# Fitting an antibody to a Nitrincola glutaredoxin-like domain

The surface this antibody Fv covers combines the target's C-terminal helix, the end of an earlier helix with its following loop, and the N-terminus. The target is a glutaredoxin-like domain (DUF836) from Nitrincola.

Target sequence: MLKLELMSTEGCHLCDEAEAVLQLSLPADQVEIDWVDIAYDDALMDQFATRIPVLYCPSTAQALDWPFSPEDVHAFLTSVLEG

Starting Fv: VH: QVQLKESGPGLVAPSQSLSITCTVSGLDLSKISMNWVRQPPGKGLEWLGMIFGKGFITYNSTLKSRLSISKDNSKSQIFLKMNSLQTIDDARYYCVRVNMKLPSLDYWGQGTLVTVSA VL: QAVVTQESALTTSPGETVTLTCRSSTGAITTAYYANWVQEKPDHLFTGLIGATSNRLPGVPARFSGSLIGDKAALTITGAQTEDEAIYFCALYHQLVWVFGGGTKLTVL

Modelled complex:
Amino acid sequence: MLKLELMSTEGCHLCDEAEAVLQLSLPADQVEIDWVDIAYDDALMDQFATRIPVLYCPSTAQALDWPFSPEDVHAFLTSVLEG
Amino acid sequence: QVQLKESGPGLVAPSQSLSITCTVSGLDLSKISMNWVRQPPGKGLEWLGMIFGKGFITYNSTLKSRLSISKDNSKSQIFLKMNSLQTIDDARYYCVRVNMKLPSLDYWGQGTLVTVSA
Amino acid sequence: QAVVTQESALTTSPGETVTLTCRSSTGAITTAYYANWVQEKPDHLFTGLIGATSNRLPGVPARFSGSLIGDKAALTITGAQTEDEAIYFCALYHQLVWVFGGGTKLTVL
């Protein structure tokens, strides 16, 4: 199970668009994507507030900033999973 | 020059386990992805699973409960284990290198024939 | 589970152009499915031809090309040769898994 985080906040239209791209790109049964509301964490706000939505891999500390296509997600996963 | 060579038991009794080794030369196994694929006699190809360079694994969902893929980067070997074999598992088993930059299925082993004998 | 469908058999003649197709039960095949084409010749010799829809792999003759035609992936052989008589599989990569088509037996007479 690969664990990823989508850095977002409530009411974020672009974050809804990002989630749609991820659903088309990633299998729900092999990748867990946690939706993270950065509004309630000062450190996350400092890091991501101007960047959201951001696809983040906590195990590698790699990030993919919006906008991203399904092809961009593929390249990101290749980097995360192959190194 | 890249070479992939599968080595397996040939003949397996029903209900027993299958173990196949793919030995990889010419590539750094820690940096590449590899598929396991099989072809039953007279039939098409069936994807079994893939192991990524960092060790993440995806499986064919219909076979996942019986499959285990692993590797040893230091020996440049990838392993396939399949439990509870039946005659429907008769096939030639292949390891296949995936160039994930495309992706592409660019190097194929010659395959090893496995027969499940009643 | 996606089912990938190909013509079971096609016949062509040397010098002719032939197109093999690949269709997914889940919908249109786009570039995000990264269609691959693989050739099988006797005895169990597999060779990758095309990756990621249209990318010809090293050493593959220029007469082989990959494309999308409508909702399908396509392999076109322009000027078929007798040595092109083989079985051709398409394979799709989507959502971290691979799915193979049933294969097309191409006869060149």
């Amino acid at each position: 199970m690969l664990k990823l985080e989508l850095m977002s906040t409530e009411g974020c239209h672009l974050c809804d668009e990002a989630e749609a791209v991820l659903q088309l790109s990633l299998p729900a049964d092999q990748v867990e994507i946690d939706w993270v509301d950065i509004a309630y964490d000062d450190a996350l706000m400092d890091q991501f507030a101007t960047r959201i939505p951001v696809l983040y891999c906590p195990s590698t500390a790699q990030a993919l900033d919006w906008p991203f296509s399904p092809e961009d997600v593929h390249a990101f996963l290749t980097s995360v999973l192959e190194g | 020059q890249v070479q992939l060579k599968e080595s397996g038991p040939g003949l397996v009794a029903p209900s027993q386990s299958l173990s196949i080794t793919c030995t990889v030369s010419g590539l750094d196994l820690s940096k590449i992805s590899m598929n396991w694929v099989r072809q039953p006699p007279g039939k098409g190809l069936e994807w079994l699973g893939m192991i990524f360079g960092k060790g993440f694994i995806t499986y064919n969902s219909t076979l996942k409960s019986r499959l285990s893929i692993s590797k040893d980067n230091s020996k440049s070997q990838i392993f396939l284990k399949m439990n509870s074999l039946q005659t429907i598992d008769d096939a030639r088993y292949y390891c296949v290198r995936v160039n994930m930059k495309l992706p592409s299925l660019d190097y194929w082993g010659q395959g090893t024939l496995v027969t499940v004998s009643a | 589970q996606a089912v990938v469908t190909q013509e079971s058999a096609l016949t062509t003649s040397p010098g002719e152009t032939v197109t093999l197709t690949c269709r997914s039960s889940t919908g249109a095949i786009t570039t995000a499915y990264y269609a691959n084409w693989v050739q099988e010749k006797p005895d169990h010799l597999f060779t990758g031809l095309i990756g990621a829809t249209s990318n010809r792999l090293p050493g593959v003759p220029a007469r082989f090309s990959g494309s999308l035609i409508g909702d399908k992936a396509a392999l076109t052989i322009t000027g078929a040769q007798t040595e092109d008589e083989a079985i051709y599989f398409c394979a799709l990569y989507h959502q971290l898994v691979w799915v193979f088509g049933g294969g097309t037996k191409l006869t060149v007479l």

HC and LC mark the binder's heavy and light chains, and numbering is sequential along each chain. Every structure and binding outcome here is computed rather than measured. Each variant is built on the best design so far, the incumbent, and compared with it.

## 1. HC F56N+T58S

Does HC F56N+T58S at least match the starting design? No, its predicted binding falls far short. HC Phe56 lies against target Met1, Leu2 and Leu81, whereas Asn reaches only Leu81. HC Ser58 replaces packing against target Gln30 with a hydrogen bond. Lost hydrophobic cover may outweigh that bond, though the swaps are not tested separately.

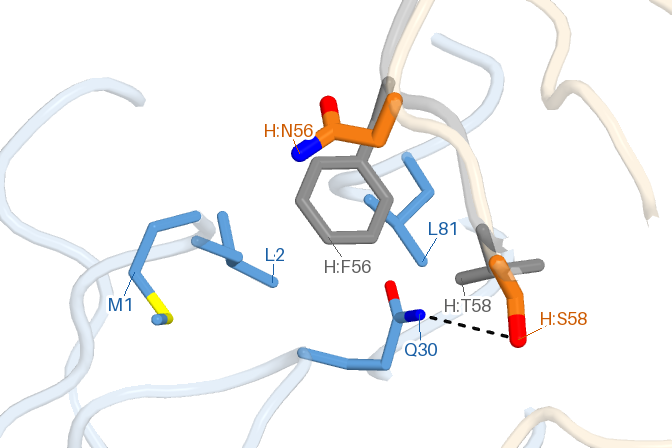
HC F56N+T58S with target Met1, Leu2, Gln30 and Leu81, showing old side chains in gray, new ones in orange and target residues in blue. Here and below, any dashes link polar atoms that lie close in one sampled model; a bond that most other predictions lack is treated as absent in the text.

## 2. HC F56I+N99I

Does HC F56I+N99I make the binder stick better? Yes, predicted binding improves, and both swaps carry forward. HC Ile56 stays hydrophobic and keeps target Leu2 and Leu81, though it misses Met1 here, and HC Lys54 loses target Gly83. HC position 99 makes no stable target contact as Asn or Ile. The contacts do not explain the gain.

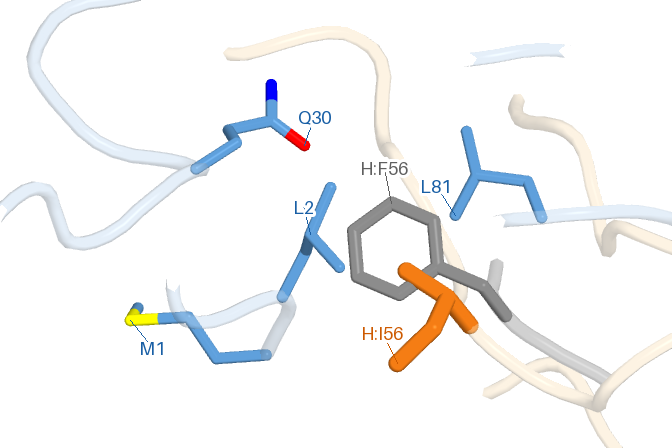
HC F56I with target Met1, Leu2, Gln30 and Leu81.

## 3. HC P103E + LC Y34N

Should we worry that HC P103E + LC Y34N might wreck binding? Yes, binding is predicted to worsen sharply. HC Glu103 keeps proline's contact with target His74 and adds a hydrogen bond, but LC Asn34 loses tyrosine's packing there. Hydrogen bonds from other binder residues to target Leu24, His74 and Glu82 disappear, suggesting a wider disturbance.

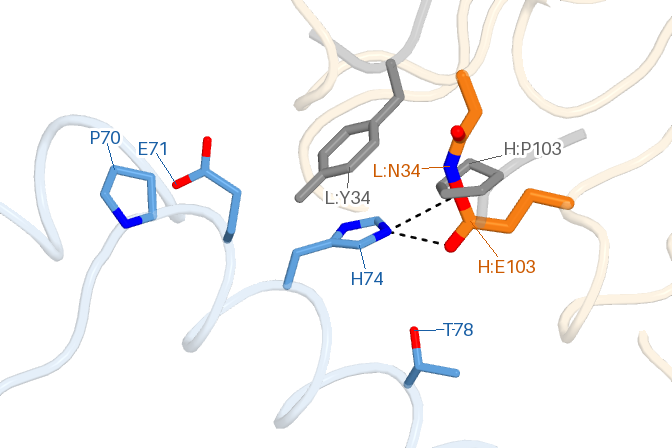
HC P103E + LC Y34N with target Pro70, Glu71, His74 and Thr78.

## 4. HC G53L+Y59L

Does HC G53L+Y59L clear the incumbent's bar? No, it is predicted to fall well below it. Where glycine only grazes the target, HC Leu53 presses against Glu82 and forms a backbone hydrogen bond to it. HC position 59 keeps its backbone bond to target Gln30. Despite added contacts with target Asp29 and Gln30, HC Ser33 loses its backbone bond to target Glu82, and LC Gln95 its bond to target Gln23. Leucine's bulk may shift the fit.

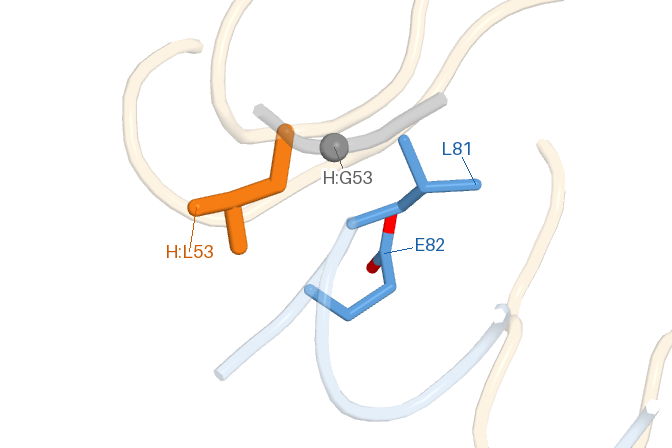
HC G53L with target Leu81 and Glu82.

## 5. HC F52I + LC H94F

Does HC F52I + LC H94F tighten the grip? No, modelled binding is much worse. HC Ile52 still meets target Leu81, but without a broad ring. LC Phe94 rests against target Ser25 and Pro70, yet cannot make histidine's hydrogen bond to the target Leu24 backbone. Either change could be costly.

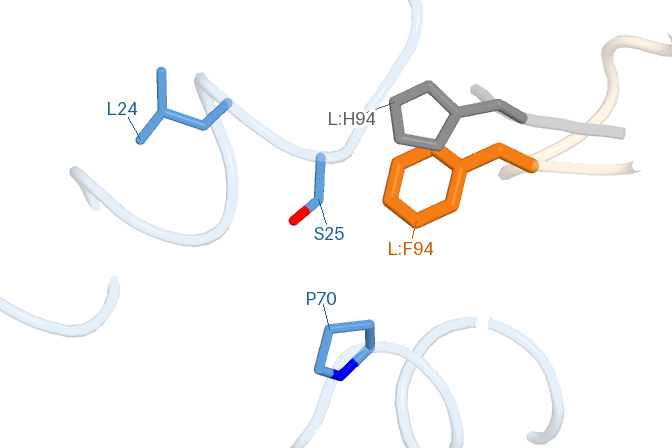
LC H94F with target Leu24, Ser25 and Pro70.

## 6. HC G53A + LC V97L

Is HC G53A + LC V97L a threat to binding? No, it is predicted to enhance it, and becomes the incumbent. HC Ala53 turns a glancing contact into packing against target Glu82. LC Val97 only brushes target Gln30, whereas the longer Leu reaches Pro27. HC Thr58 loses target Gln30. These small additions plausibly fill spare room, though neither can be credited alone.

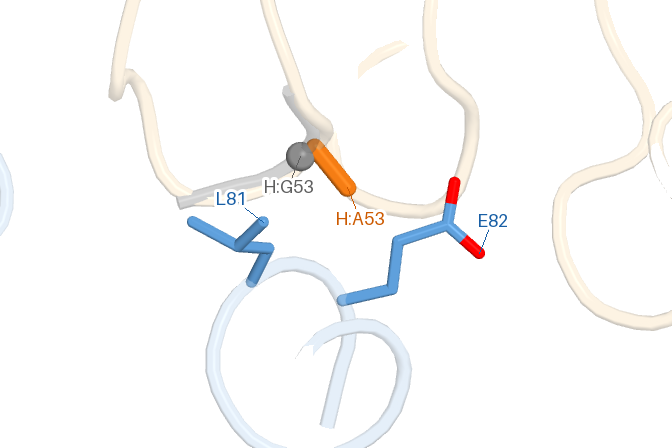
HC G53A with target Leu81 and Glu82.

## 7. LC Y93F

Is LC Y93F at least as good as the incumbent? Yes, it surpasses it in predicted binding and takes its place. Both rings sit against target His74, and LC Leu96 now also reaches target Leu81. Removing the hydroxyl may let the loop settle more snugly, or avoid burying a polar group.

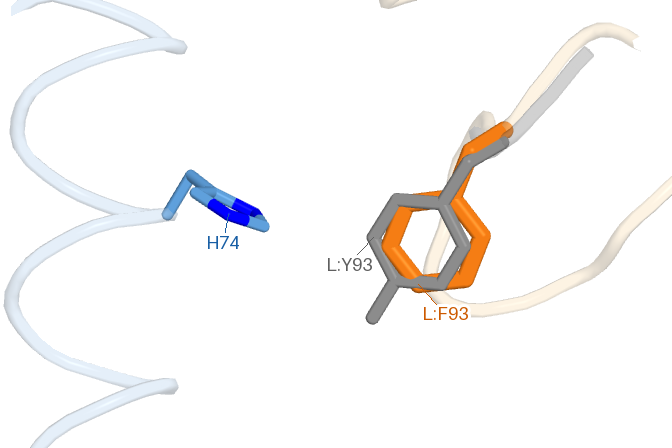
LC Y93F with target His74.

## 8. HC F52V+M100L

Does HC F52V+M100L help the binder hold on? No, computed binding is far worse. HC Leu100 keeps methionine's contacts and adds packing against target His74 and Thr78. HC Val52 still touches target Leu81 but offers much less surface than Phe, and HC Lys54 loses target Glu82. The missing ring is a plausible cause, unproven by this pair.

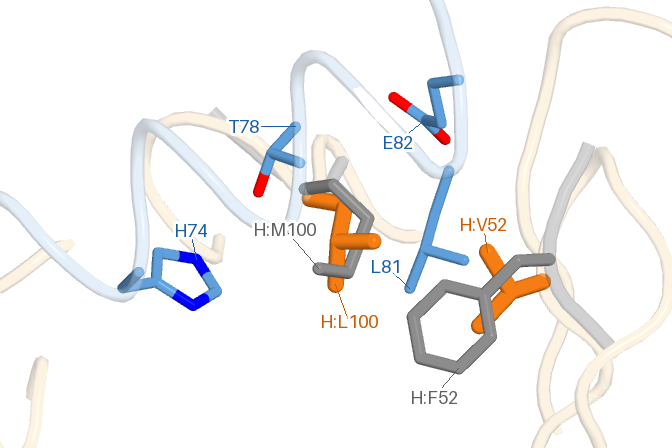
HC F52V+M100L with target His74, Thr78, Leu81 and Glu82.

## 9. HC F52G

Could HC F52G damage binding? Yes, a severe loss is predicted. Glycine removes the whole side chain that rests on target Leu81, and makes the backbone more flexible. The variant cannot be placed reliably on the target, so its contacts are unknown, but the result suggests that this side chain is an anchor.

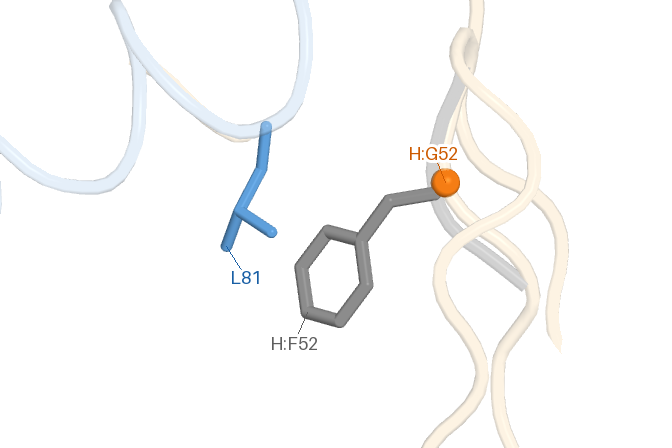
HC F52G laid onto the earlier design's pose, with target Leu81.

## 10. HC F52L+I57F

Does HC F52L+I57F measure up to the incumbent? No, it trails far behind in predicted binding. HC Leu52 still meets target Leu81, but HC Ile56 and LC Leu96 no longer do. HC position 57 goes from skimming target Gln30 to no lasting contact. The hydrophobic cluster around target Leu81 appears to loosen.

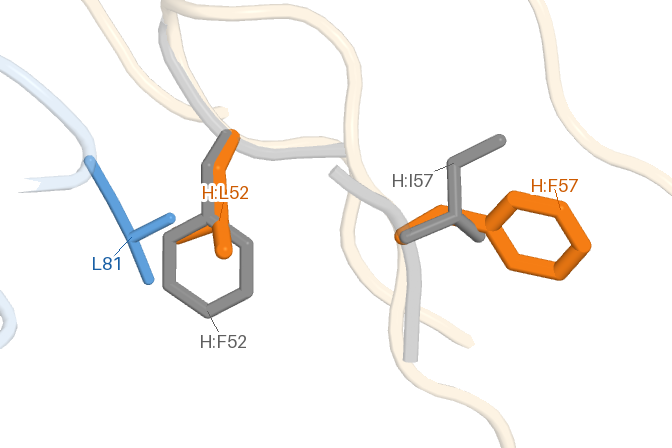
HC F52L+I57F with target Leu81.

## 11. HC F52M + LC Y34F

Does HC F52M + LC Y34F strengthen binding? No, it is predicted to weaken it greatly. Flexible HC Met52 retains target Leu81, while LC Phe34 keeps target His74 and adds Glu71. However, LC Leu96 loses target Leu81, LC Leu97 loses target Pro27, and HC Tyr59 loses its backbone bond to target Gln30. Mild-looking swaps may thus unsettle their neighbours.

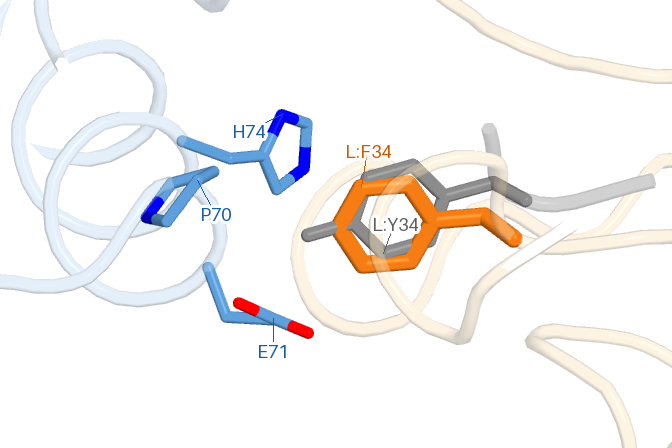
LC Y34F with target Pro70, Glu71 and His74.

## 12. HC P103S + LC Y34R

Should HC P103S + LC Y34R worry us? Yes, binding is predicted to worsen, though less than with the variant 3 swaps. Both new residues hydrogen-bond to target His74, and LC Arg34 also lies against it. Proline's packing is lost, as is the HC Ser33 backbone bond to target Glu82. Polar bonds seem not to make up for the original rings, even with extra helix contacts from HC Met100.

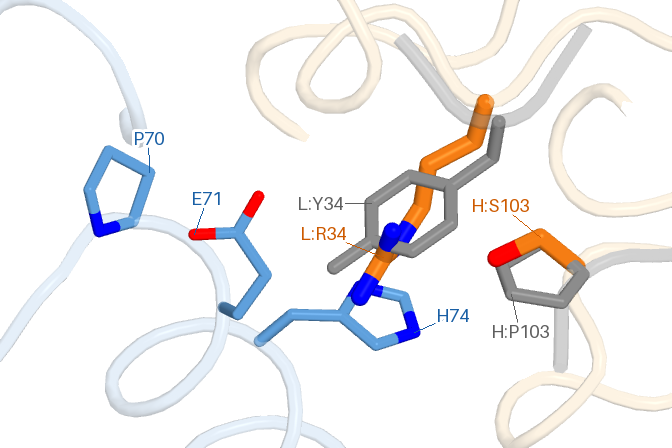
HC P103S + LC Y34R with target Pro70, Glu71 and His74.

## 13. HC I56L + LC F93Y

Can HC I56L + LC F93Y equal the incumbent? No, its modelled binding falls far short. In the incumbent, HC Ile56 reaches target Met1, Leu2 and Leu81; the differently branched Leu misses Met1. LC Tyr93 keeps target His74, but LC Leu96 loses target Leu81. Undoing variant 7 probably explains part of the drop, leaving the share of HC I56L uncertain.

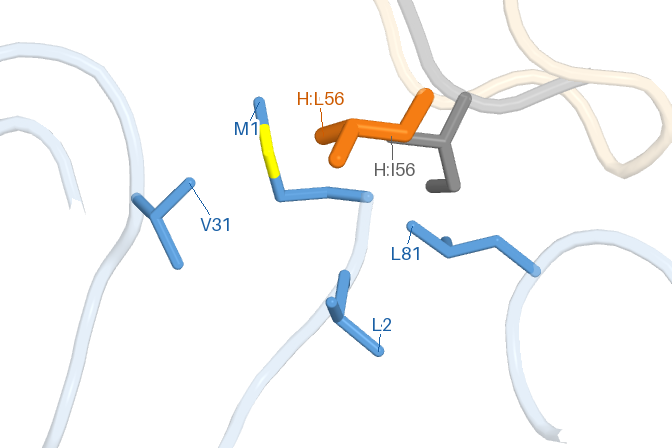
HC I56L with target Met1, Leu2, Val31 and Leu81.

## 14. HC K54D

Does HC K54D make the binder stick better? No, predicted binding is much poorer. HC Lys54 lies along target Leu81 and Glu82, bonding backbone to backbone with Leu81. The Asp variant yields no trustworthy arrangement to inspect. Its short, negative side chain may be repelled by target Glu82.

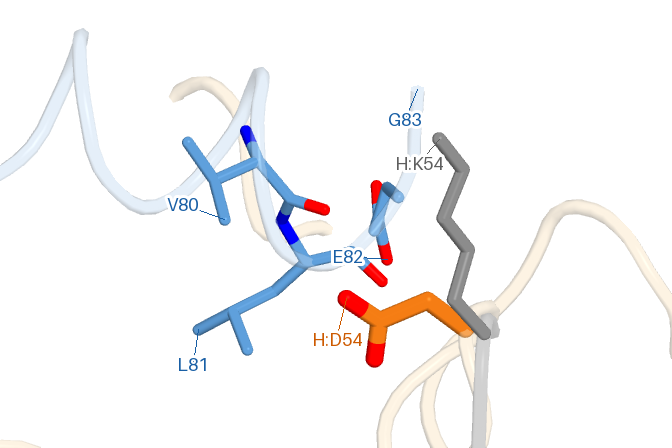
HC K54D laid onto the earlier design's pose, with target Val80, Leu81, Glu82 and Gly83.

## 15. HC F52L

Is HC F52L alone a risk to binding? Yes, a large decline is predicted. Leu still touches target Leu81, and HC Lys54 gains a bond to the target Val80 backbone. But HC Ile56 loses target Leu2, and HC Ser33 and Tyr59 lose backbone bonds to target Glu82 and Gln30, respectively. This isolated swap suggests that phenylalanine's shape matters beyond its hydrophobicity.

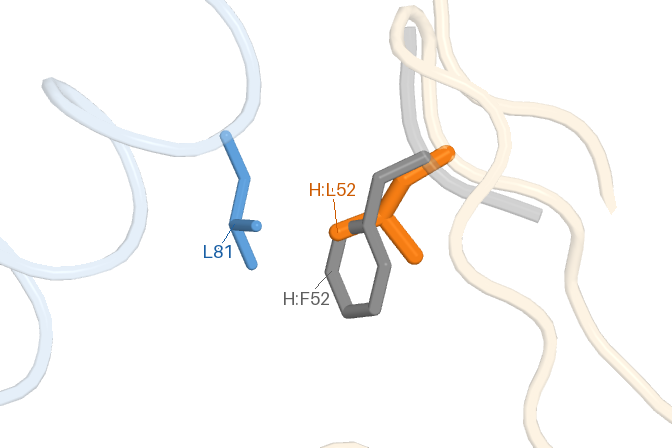
HC F52L with target Leu81.

## What this target wants

The best design is variant 7, carrying HC G53A+F56I+N99I and LC Y93F+V97L. It is predicted to bind far better than the start, with a confidently modelled interface.

Final Fv: VH: QVQLKESGPGLVAPSQSLSITCTVSGLDLSKISMNWVRQPPGKGLEWLGMIFAKGIITYNSTLKSRLSISKDNSKSQIFLKMNSLQTIDDARYYCVRVIMKLPSLDYWGQGTLVTVSA VL: QAVVTQESALTTSPGETVTLTCRSSTGAITTAYYANWVQEKPDHLFTGLIGATSNRLPGVPARFSGSLIGDKAALTITGAQTEDEAIYFCALFHQLLWVFGGGTKLTVL

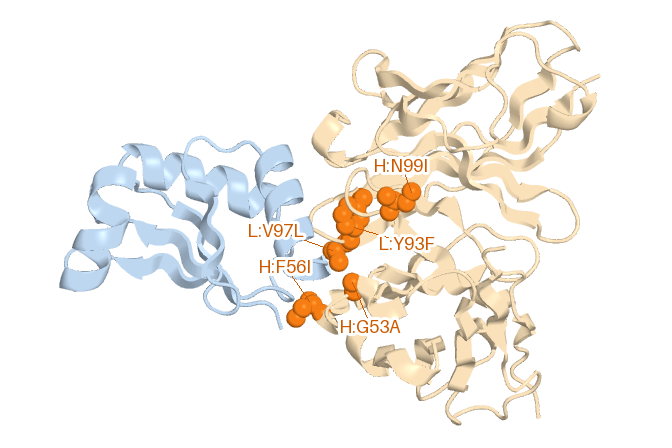
The final complex, with the target pale blue, the binder pale orange and side chains that differ from the start as orange spheres.

The predictions favor a hydrophobic cluster around target Leu81, built from HC Phe52, HC Ile56 and LC Leu96. Every variant replacing HC Phe52 fares far worse. Beside target Glu82, they favor small HC Ala53, Lys over Asp at HC 54, and intact hydrogen bonds from HC Ser33.

Around target His74, they favor rings: HC Pro103, LC Tyr34 and LC Phe93, the only improvement isolated by a single swap. Along target Gln23 to Pro27, polar LC His94 and Gln95 bond to the backbone, while LC Leu96 and Leu97 cover the proline.

Preferences drawn from paired swaps remain tentative. Overall, the predictions argue against shrinking HC 52, putting an acid at HC 54, or trading close packing for extra hydrogen bonds.